# Mutating a minibinder against an HTH LytTR-type domain

The target is an HTH LytTR-type domain-containing protein from Lactobacillales.

Target sequence: MKVTLKYDKRLARDEIGLTAREKNMAVNRIADFAIKEVFRLVAQKDGEQVLVELADVQQIYATNKKVYCFANKQEYLLKERLYQLLERLPNSFVQISRSEIIQLRYVERFIFTRNGIIEIIFKDGQKTSVSRRYFQKIKGALYHA

Starting binder sequence: MKKYRFQDADGNIYVVEFESKDNELFVTVYLIKDGKISKSASAPLALGPEISDEDDVEFLSRFALWKLGFVKFNEPLKLLSVEE

Structure prediction before any mutation:
Amino acid sequence: MKVTLKYDKRLARDEIGLTAREKNMAVNRIADFAIKEVFRLVAQKDGEQVLVELADVQQIYATNKKVYCFANKQEYLLKERLYQLLERLPNSFVQISRSEIIQLRYVERFIFTRNGIIEIIFKDGQKTSVSRRYFQKIKGALYHA
Amino acid sequence: MKKYRFQDADGNIYVVEFESKDNELFVTVYLIKDGKISKSASAPLALGPEISDEDDVEFLSRFALWKLGFVKFNEPLKLLSVEE
Repeated sequence: MKVTLKYDKRLARDEIGLTAREKNMAVNRIADFAIKEVFRLVAQKDGEQVLVELADVQQIYATNKKVYCFANKQEYLLKERLYQLLERLPNSFVQISRSEIIQLRYVERFIFTRNGIIEIIFKDGQKTSVSRRYFQKIKGALYHA
Repeated sequence: MKKYRFQDADGNIYVVEFESKDNELFVTVYLIKDGKISKSASAPLALGPEISDEDDVEFLSRFALWKLGFVKFNEPLKLLSVEE
């Protein structure tokens, strides 16, 4: 089987198009692999490799030169750097600081404080803070099609 | 409290109303089709003293439309009016 890559900027940031002459087992396996790469993160938990569904990811953060995600009430170690993740994550994932990305679907409420810091309350009751500067990125993600 | 009106590409009208109670900001959203309310939902959305920044209130109205399931994420919406 021959593979040729074509880049089309009309596709969304998180979109990959696969075109084949006809349906067959090899094409189906390639499509299944691509689906896993788009909708899952490769992570580690207790020294074992695991796959984490993007839909389950509340937060991704960098600390002590390592990158983690929080999903299903657990922390998982990721191999990718934050900038690599930002290149492929859906638009519902937004960077809120140099070291943290959140998924907007997990945001329950906002707290607007007098000092200009906005607190974000997640569905599970956890909190994080965002500056006015980074809050503009949240607004931008929602406003632009 | 302010009332926001939006229109999508298909001509559907959405109304977003805010109510402040006990330092909580509540939102109510209506979908209007053919001059009648077709769908509505309410939820708490924010906390704090009175939110006065117009850009923040508009953001909250758009966030509510998506969060409560009236529109898809990032759906283009034209702001028609803001009323007191």

Every structure and every effect described here comes from comparing computed predictions of the interface, and none is measured.

## The loop, strand and helix contacts

What happens with F to Y at binder position 73, a loop residue lying against the target's N91, S92, L104, A141 and L142?

The mutant is predicted to bind worse and is dropped. Tyrosine hydrogen-bonds to the backbone of target N91 but leaves L104 and A141, so the added hydroxyl may push the ring into a poorer position.

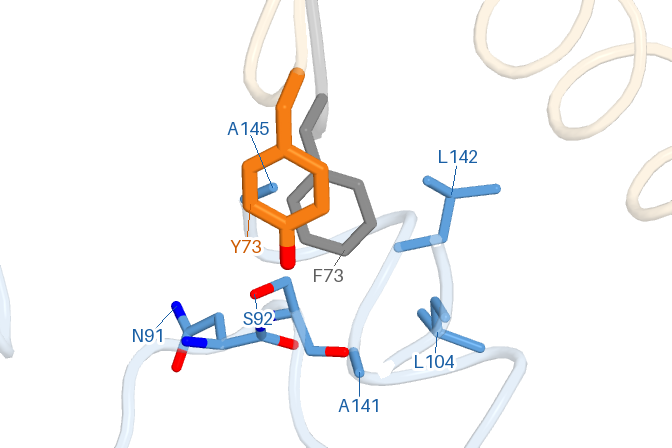
F to Y at position 73, with the old side chain gray, the new one orange and target residues, including N91, L104 and A141, blue. These views use one predicted model apiece and draw its polar contacts as dashes; the text goes by what most predictions agree on, which may be fewer bonds.

In the binder's fourth strand, L45 makes backbone hydrogen bonds with target F110, while L47 does so with F110 and F112 and touches I111. What follows from L to P at position 45 with L to Q at position 47?

The predicted loss is large, and the starting design stays. No reliable bound arrangement emerges. Proline lacks a backbone NH and probably disrupts the strand pairing, though glutamine may contribute.

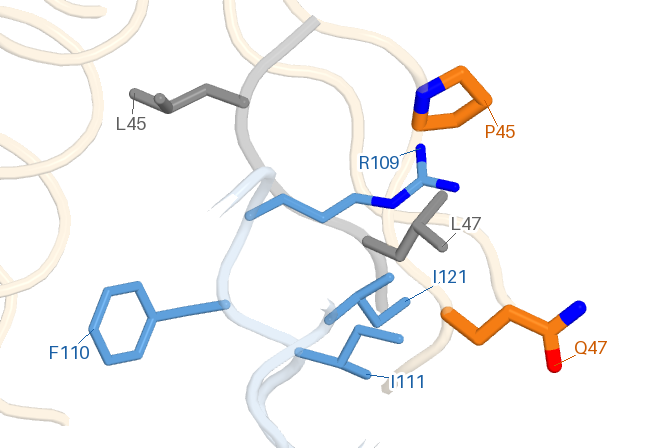
L to P at position 45 and L to Q at position 47, near target R109, F110 and I111.

The binder's helix sets F59 among target F110, F135, I138, K139, L142 and Y143. How does F to A at position 59 fare?

It is predicted to be damaging and is discarded. Alanine reaches only K139 and Y143, probably leaving a largely hydrophobic pocket underfilled.

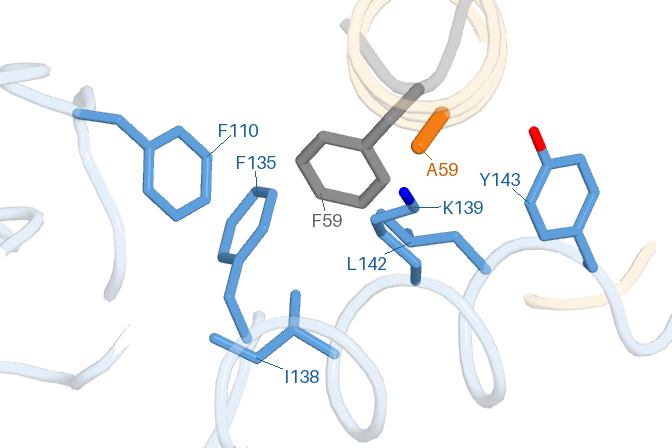
F to A at position 59, among target F110, F135, I138, K139, L142 and Y143.

What about P to A at position 49, F to L at position 59 and R to I at position 62? Besides F59 in its pocket, these replace a loop proline grazing target F112 and R114 and a helix arginine resting on L142 and Y143.

This mutant is predicted to bind far worse and is rejected. Alanine has no lasting contact, isoleucine keeps arginine's partners, and leucine misses F110 and Y143. Binder D56 also loses its salt bridge to target K139, although E58 forms one. These shifts do not clearly explain so large a loss.

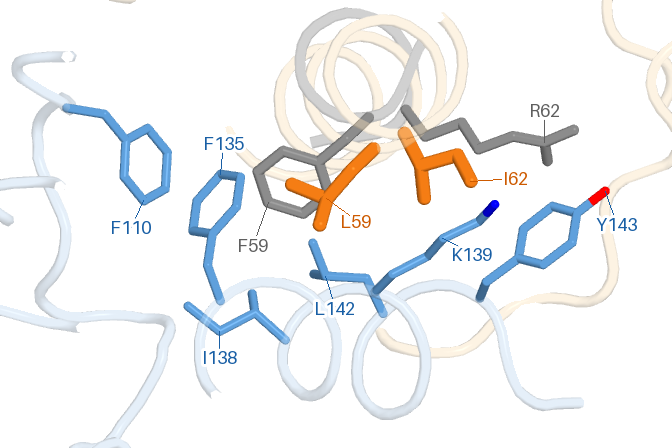
F to L at position 59 and R to I at position 62, beside target F135, L142 and Y143.

Suppose I to G at position 51, a loop residue touching target F112, accompanies F to V at position 59 in the pocket. What results?

The pair is predicted to be tolerated, without displacing the running best. Valine touches only F135 and K139, but glycine's backbone hydrogen-bonds to target R132 and binder S52 settles on F112. The rearranged loop may offset the smaller pocket residue.

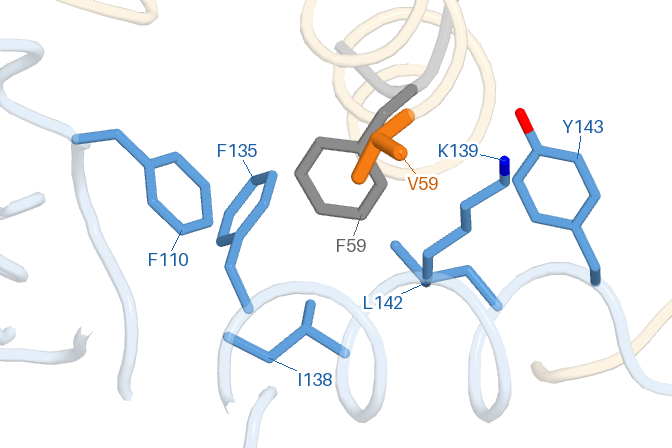
F to V at position 59, with target F110, F135 and K139.

## The strand edge and its neighbors

Binder P44, in the fourth strand, leans on target R109. What does P to F at position 44 do?

It brings a predicted gain and becomes the running best. Phenylalanine still lies against R109 and adds a backbone hydrogen bond to it, although binder E24 loses its salt bridge there. Removing proline probably suits the strand, and the ring offers arginine a broad surface.

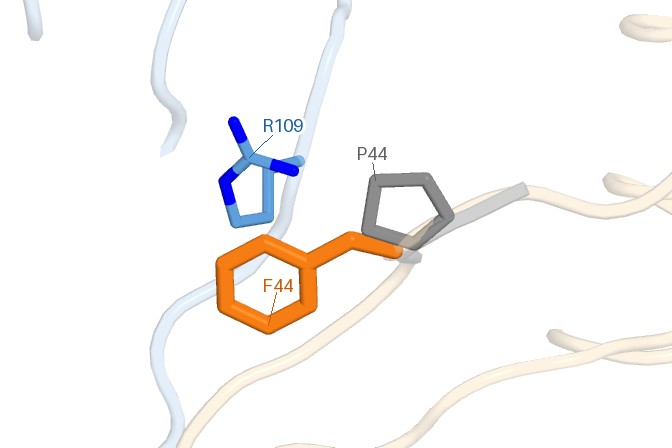
P to F at position 44, beside target R109.

How does the binder respond to L to V at position 45, L to K at position 68 and V to T at position 71? Only L45, paired with target F110, has a steady contact.

The mutant is predicted to bind worse and is set aside. Valine keeps the pairing and the other two remain off the target, so the contacts do not explain the result.

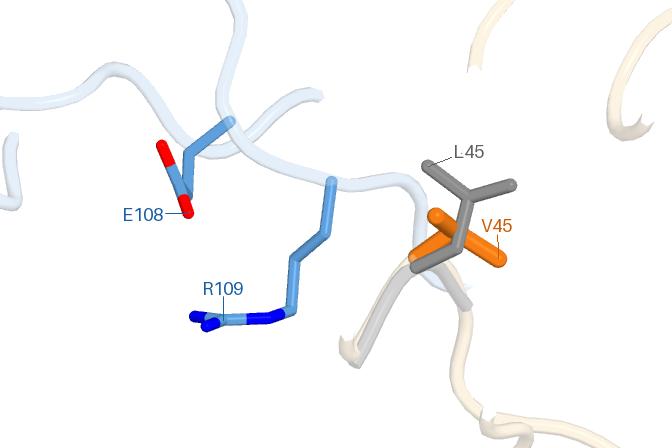
L to V at position 45, near target E108 and R109.

Binder F44 meets target R109, A46 touches F112, and the helix residue L60 touches F110 and F112. What comes of F to M at position 44, A to L at position 46 and L to F at position 60?

A large predicted loss leaves the running best in place. Methionine lacks the hydrogen bond to R109, leucine adds F110 and phenylalanine adds F135, while binder D56 leaves F112. Two enlarged side chains may crowd the same aromatic patch, but their effects are not separated from methionine's.

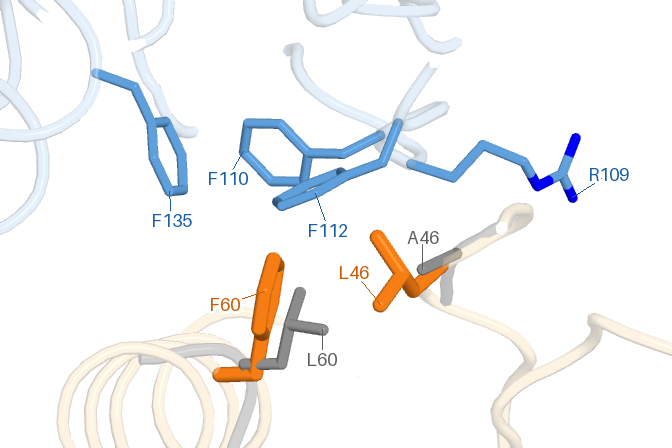
A to L at position 46 and L to F at position 60, around target F110, F112 and F135.

Binder L47 pairs with the target strand and touches I111, while the loop residue N74 now hydrogen-bonds to the backbone of target A141. What of L to E at position 47 with N to G at position 74?

The pair is predicted to be advantageous and is carried forward. Glutamate retains leucine's contacts and forms a salt bridge with target R109, whereas glycine only brushes L142 and A145. Charge pairing is a plausible reason, though neither mutation is tested alone.

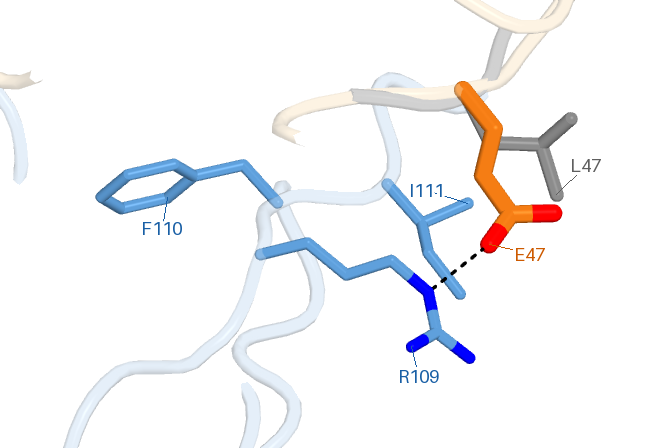
L to E at position 47, with target R109, F110 and I111.

## The flanking loops and the helix face

Does I to L at position 51, where the binder's loop rests on target F112, make a difference?

Predicted binding is essentially unchanged, and isoleucine stays. Leucine covers F112 too, suggesting that the branching of this side chain matters little.

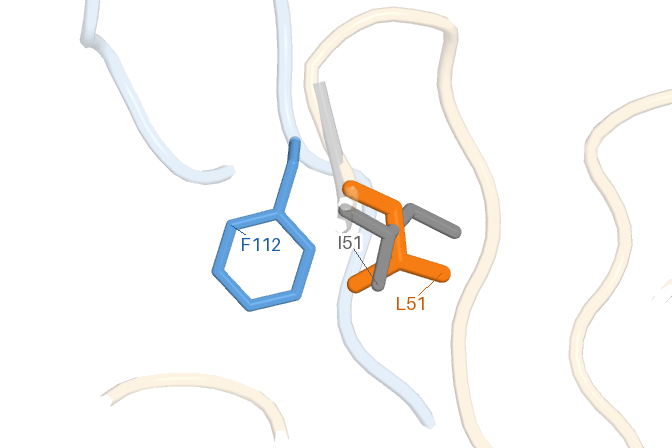
I to L at position 51, against target F112.

Binder F73 still lies against target N91, S92, L104, A141 and L142. How does F to I at position 73 compare?

It is predicted to bind worse and is not kept. Isoleucine loses S92 and L104, probably covering less of the site while offering no side-chain hydrogen bond in return.

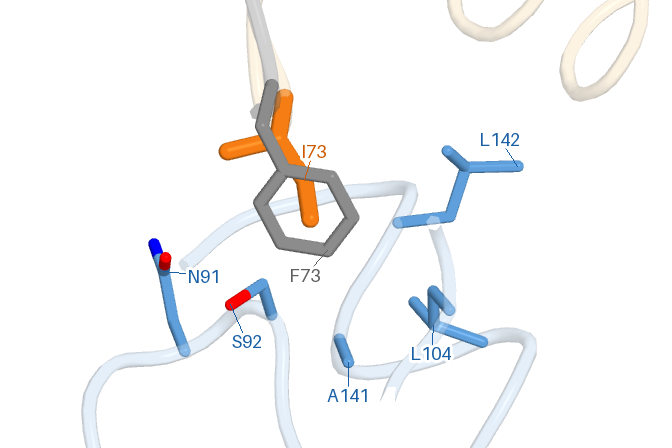
F to I at position 73, near target N91, S92, L104 and L142.

On the binder's helix, F63 touches target V107, F110 and L142, and K67 bonds to the V107 backbone and forms a salt bridge with E108. What if F to W at position 63 and K to Q at position 67 join L to Q at position 45, the strand partner of F110?

The combination is predicted to be severely damaging and is dropped. Tryptophan keeps the same partners, but both glutamines barely reach the target. Losing the strand pairing and the lysine's polar contacts together probably accounts for much of this.

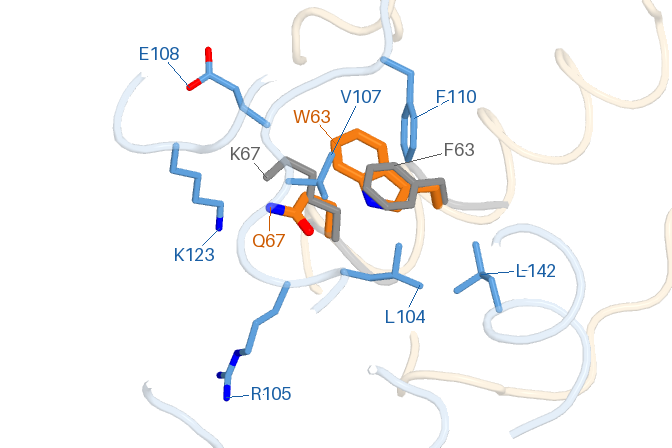
F to W at position 63 and K to Q at position 67, near target V107, E108 and F110.

Binder G48 grazes target F112, S52 has no lasting contact, and F73 occupies the patch from N91 to L142. What is the effect of G to N at position 48, S to M at position 52 and F to Q at position 73?

This mutant is predicted to bind better and becomes the running best. Asparagine hydrogen-bonds to the F112 backbone, methionine lies against F112, and glutamine bonds to the backbones of N91 and A141. These bonds may make up for the missing ring, but the gain cannot be assigned to one mutation.

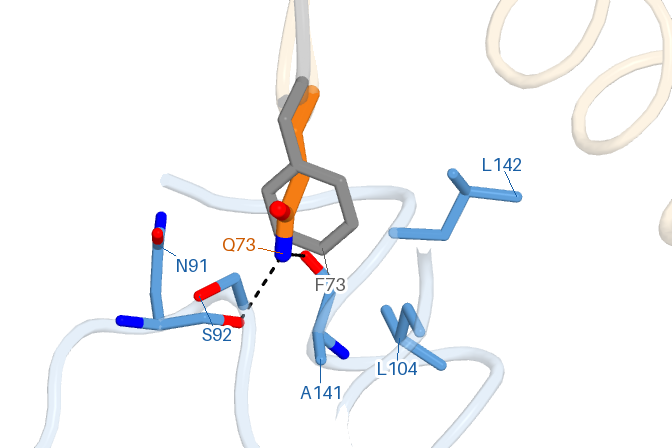
F to Q at position 73, with target N91, L104 and A141.

## The surface around F110 and F112

Binder L45 pairs with target F110, A46 touches F112, and L60 now touches only F110. What happens with L to Y at position 45, A to W at position 46 and L to W at position 60?

The predicted loss is large, so none is retained. Tyrosine preserves the pairing and W46 reaches both phenylalanines, but W60 has no steady target contact and binder F63 leaves V107. Crowding again seems likely.

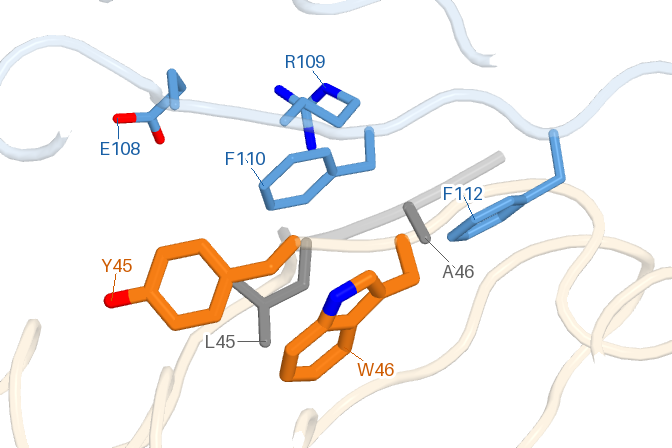
A to W at position 46 and L to Y at position 45, beside target R109, F110 and F112.

What about R to K at position 5, L to V at position 45 and L to K at position 68, of which only binder L45 engages the target, at F110?

They are predicted to be tolerated, and the running best stands. Valine maintains the pairing, and neither lysine holds onto the target. This casts suspicion on V to T at position 71 in the earlier, similar mutant, although the rest of the binder also differs.

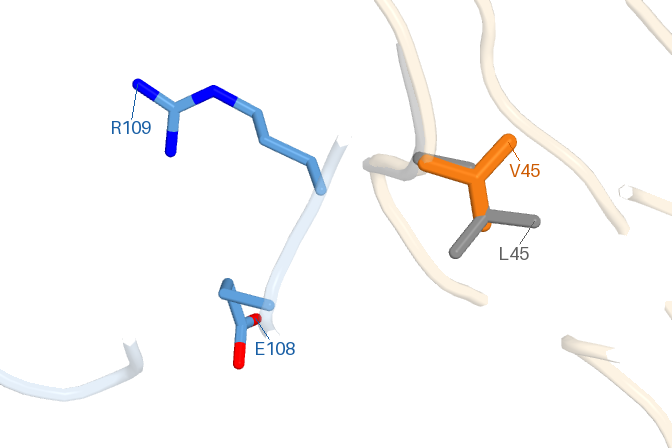
L to V at position 45, next to target E108 and R109.

Binder L45 and E47 pair with target F110 and F112 between them, and E47 also touches I111 and bridges to R109. How do L to Q at position 45 and E to Y at position 47 fare?

The mutant is predicted to bind worse and is rejected. Neither new residue keeps a steady contact, and binder F44 and A46 leave R109 and F112. The strand probably slips out of its pairing.

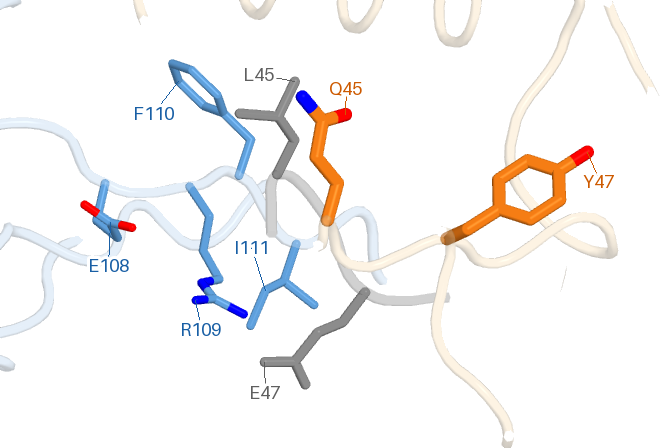
E to Y at position 47 and L to Q at position 45, near target R109, F110 and I111.

## What this target wants

The overall best design carries F44, E47, N48, M52, Q73 and G74. It is predicted to bind far better than the start, with a confidently modelled interface.

Final binder sequence: MKKYRFQDADGNIYVVEFESKDNELFVTVYLIKDGKISKSASAFLAENPEIMDEDDVEFLSRFALWKLGFVKQGEPLKLLSVEE

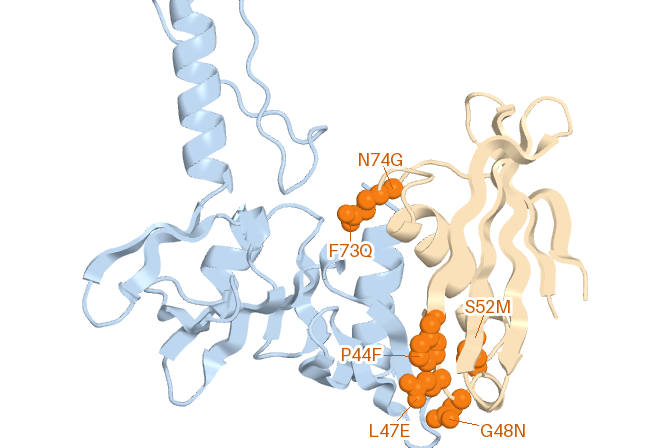
The final complex, with the target pale blue, the binder pale orange and side chains that differ from the start as orange spheres.

The predictions favor a binder strand at positions 44 to 47 paired with target F110 and F112, with phenylalanine at 44 and glutamate at 47 facing R109. Leucine or valine serves at 45. In the adjoining loop, they favor a hydrogen-bonding residue at 48 and hydrophobic ones at 51 and 52 around target F112.

On the helix, the favored design fills the pocket near target F135 with F59, covers V107 and L104 with F63 and W66, and pairs D56 with target R132 and K139 and K67 with E108. At binder position 73, phenylalanine beats tyrosine and isoleucine, while glutamine works alongside the changes at 48 and 52.

The predictions disfavor proline at 44 and shrinking F59 to alanine. Proline or glutamine at 45 and joint enlargement of 46 and 60 are also best avoided, though that evidence comes only from combined mutations.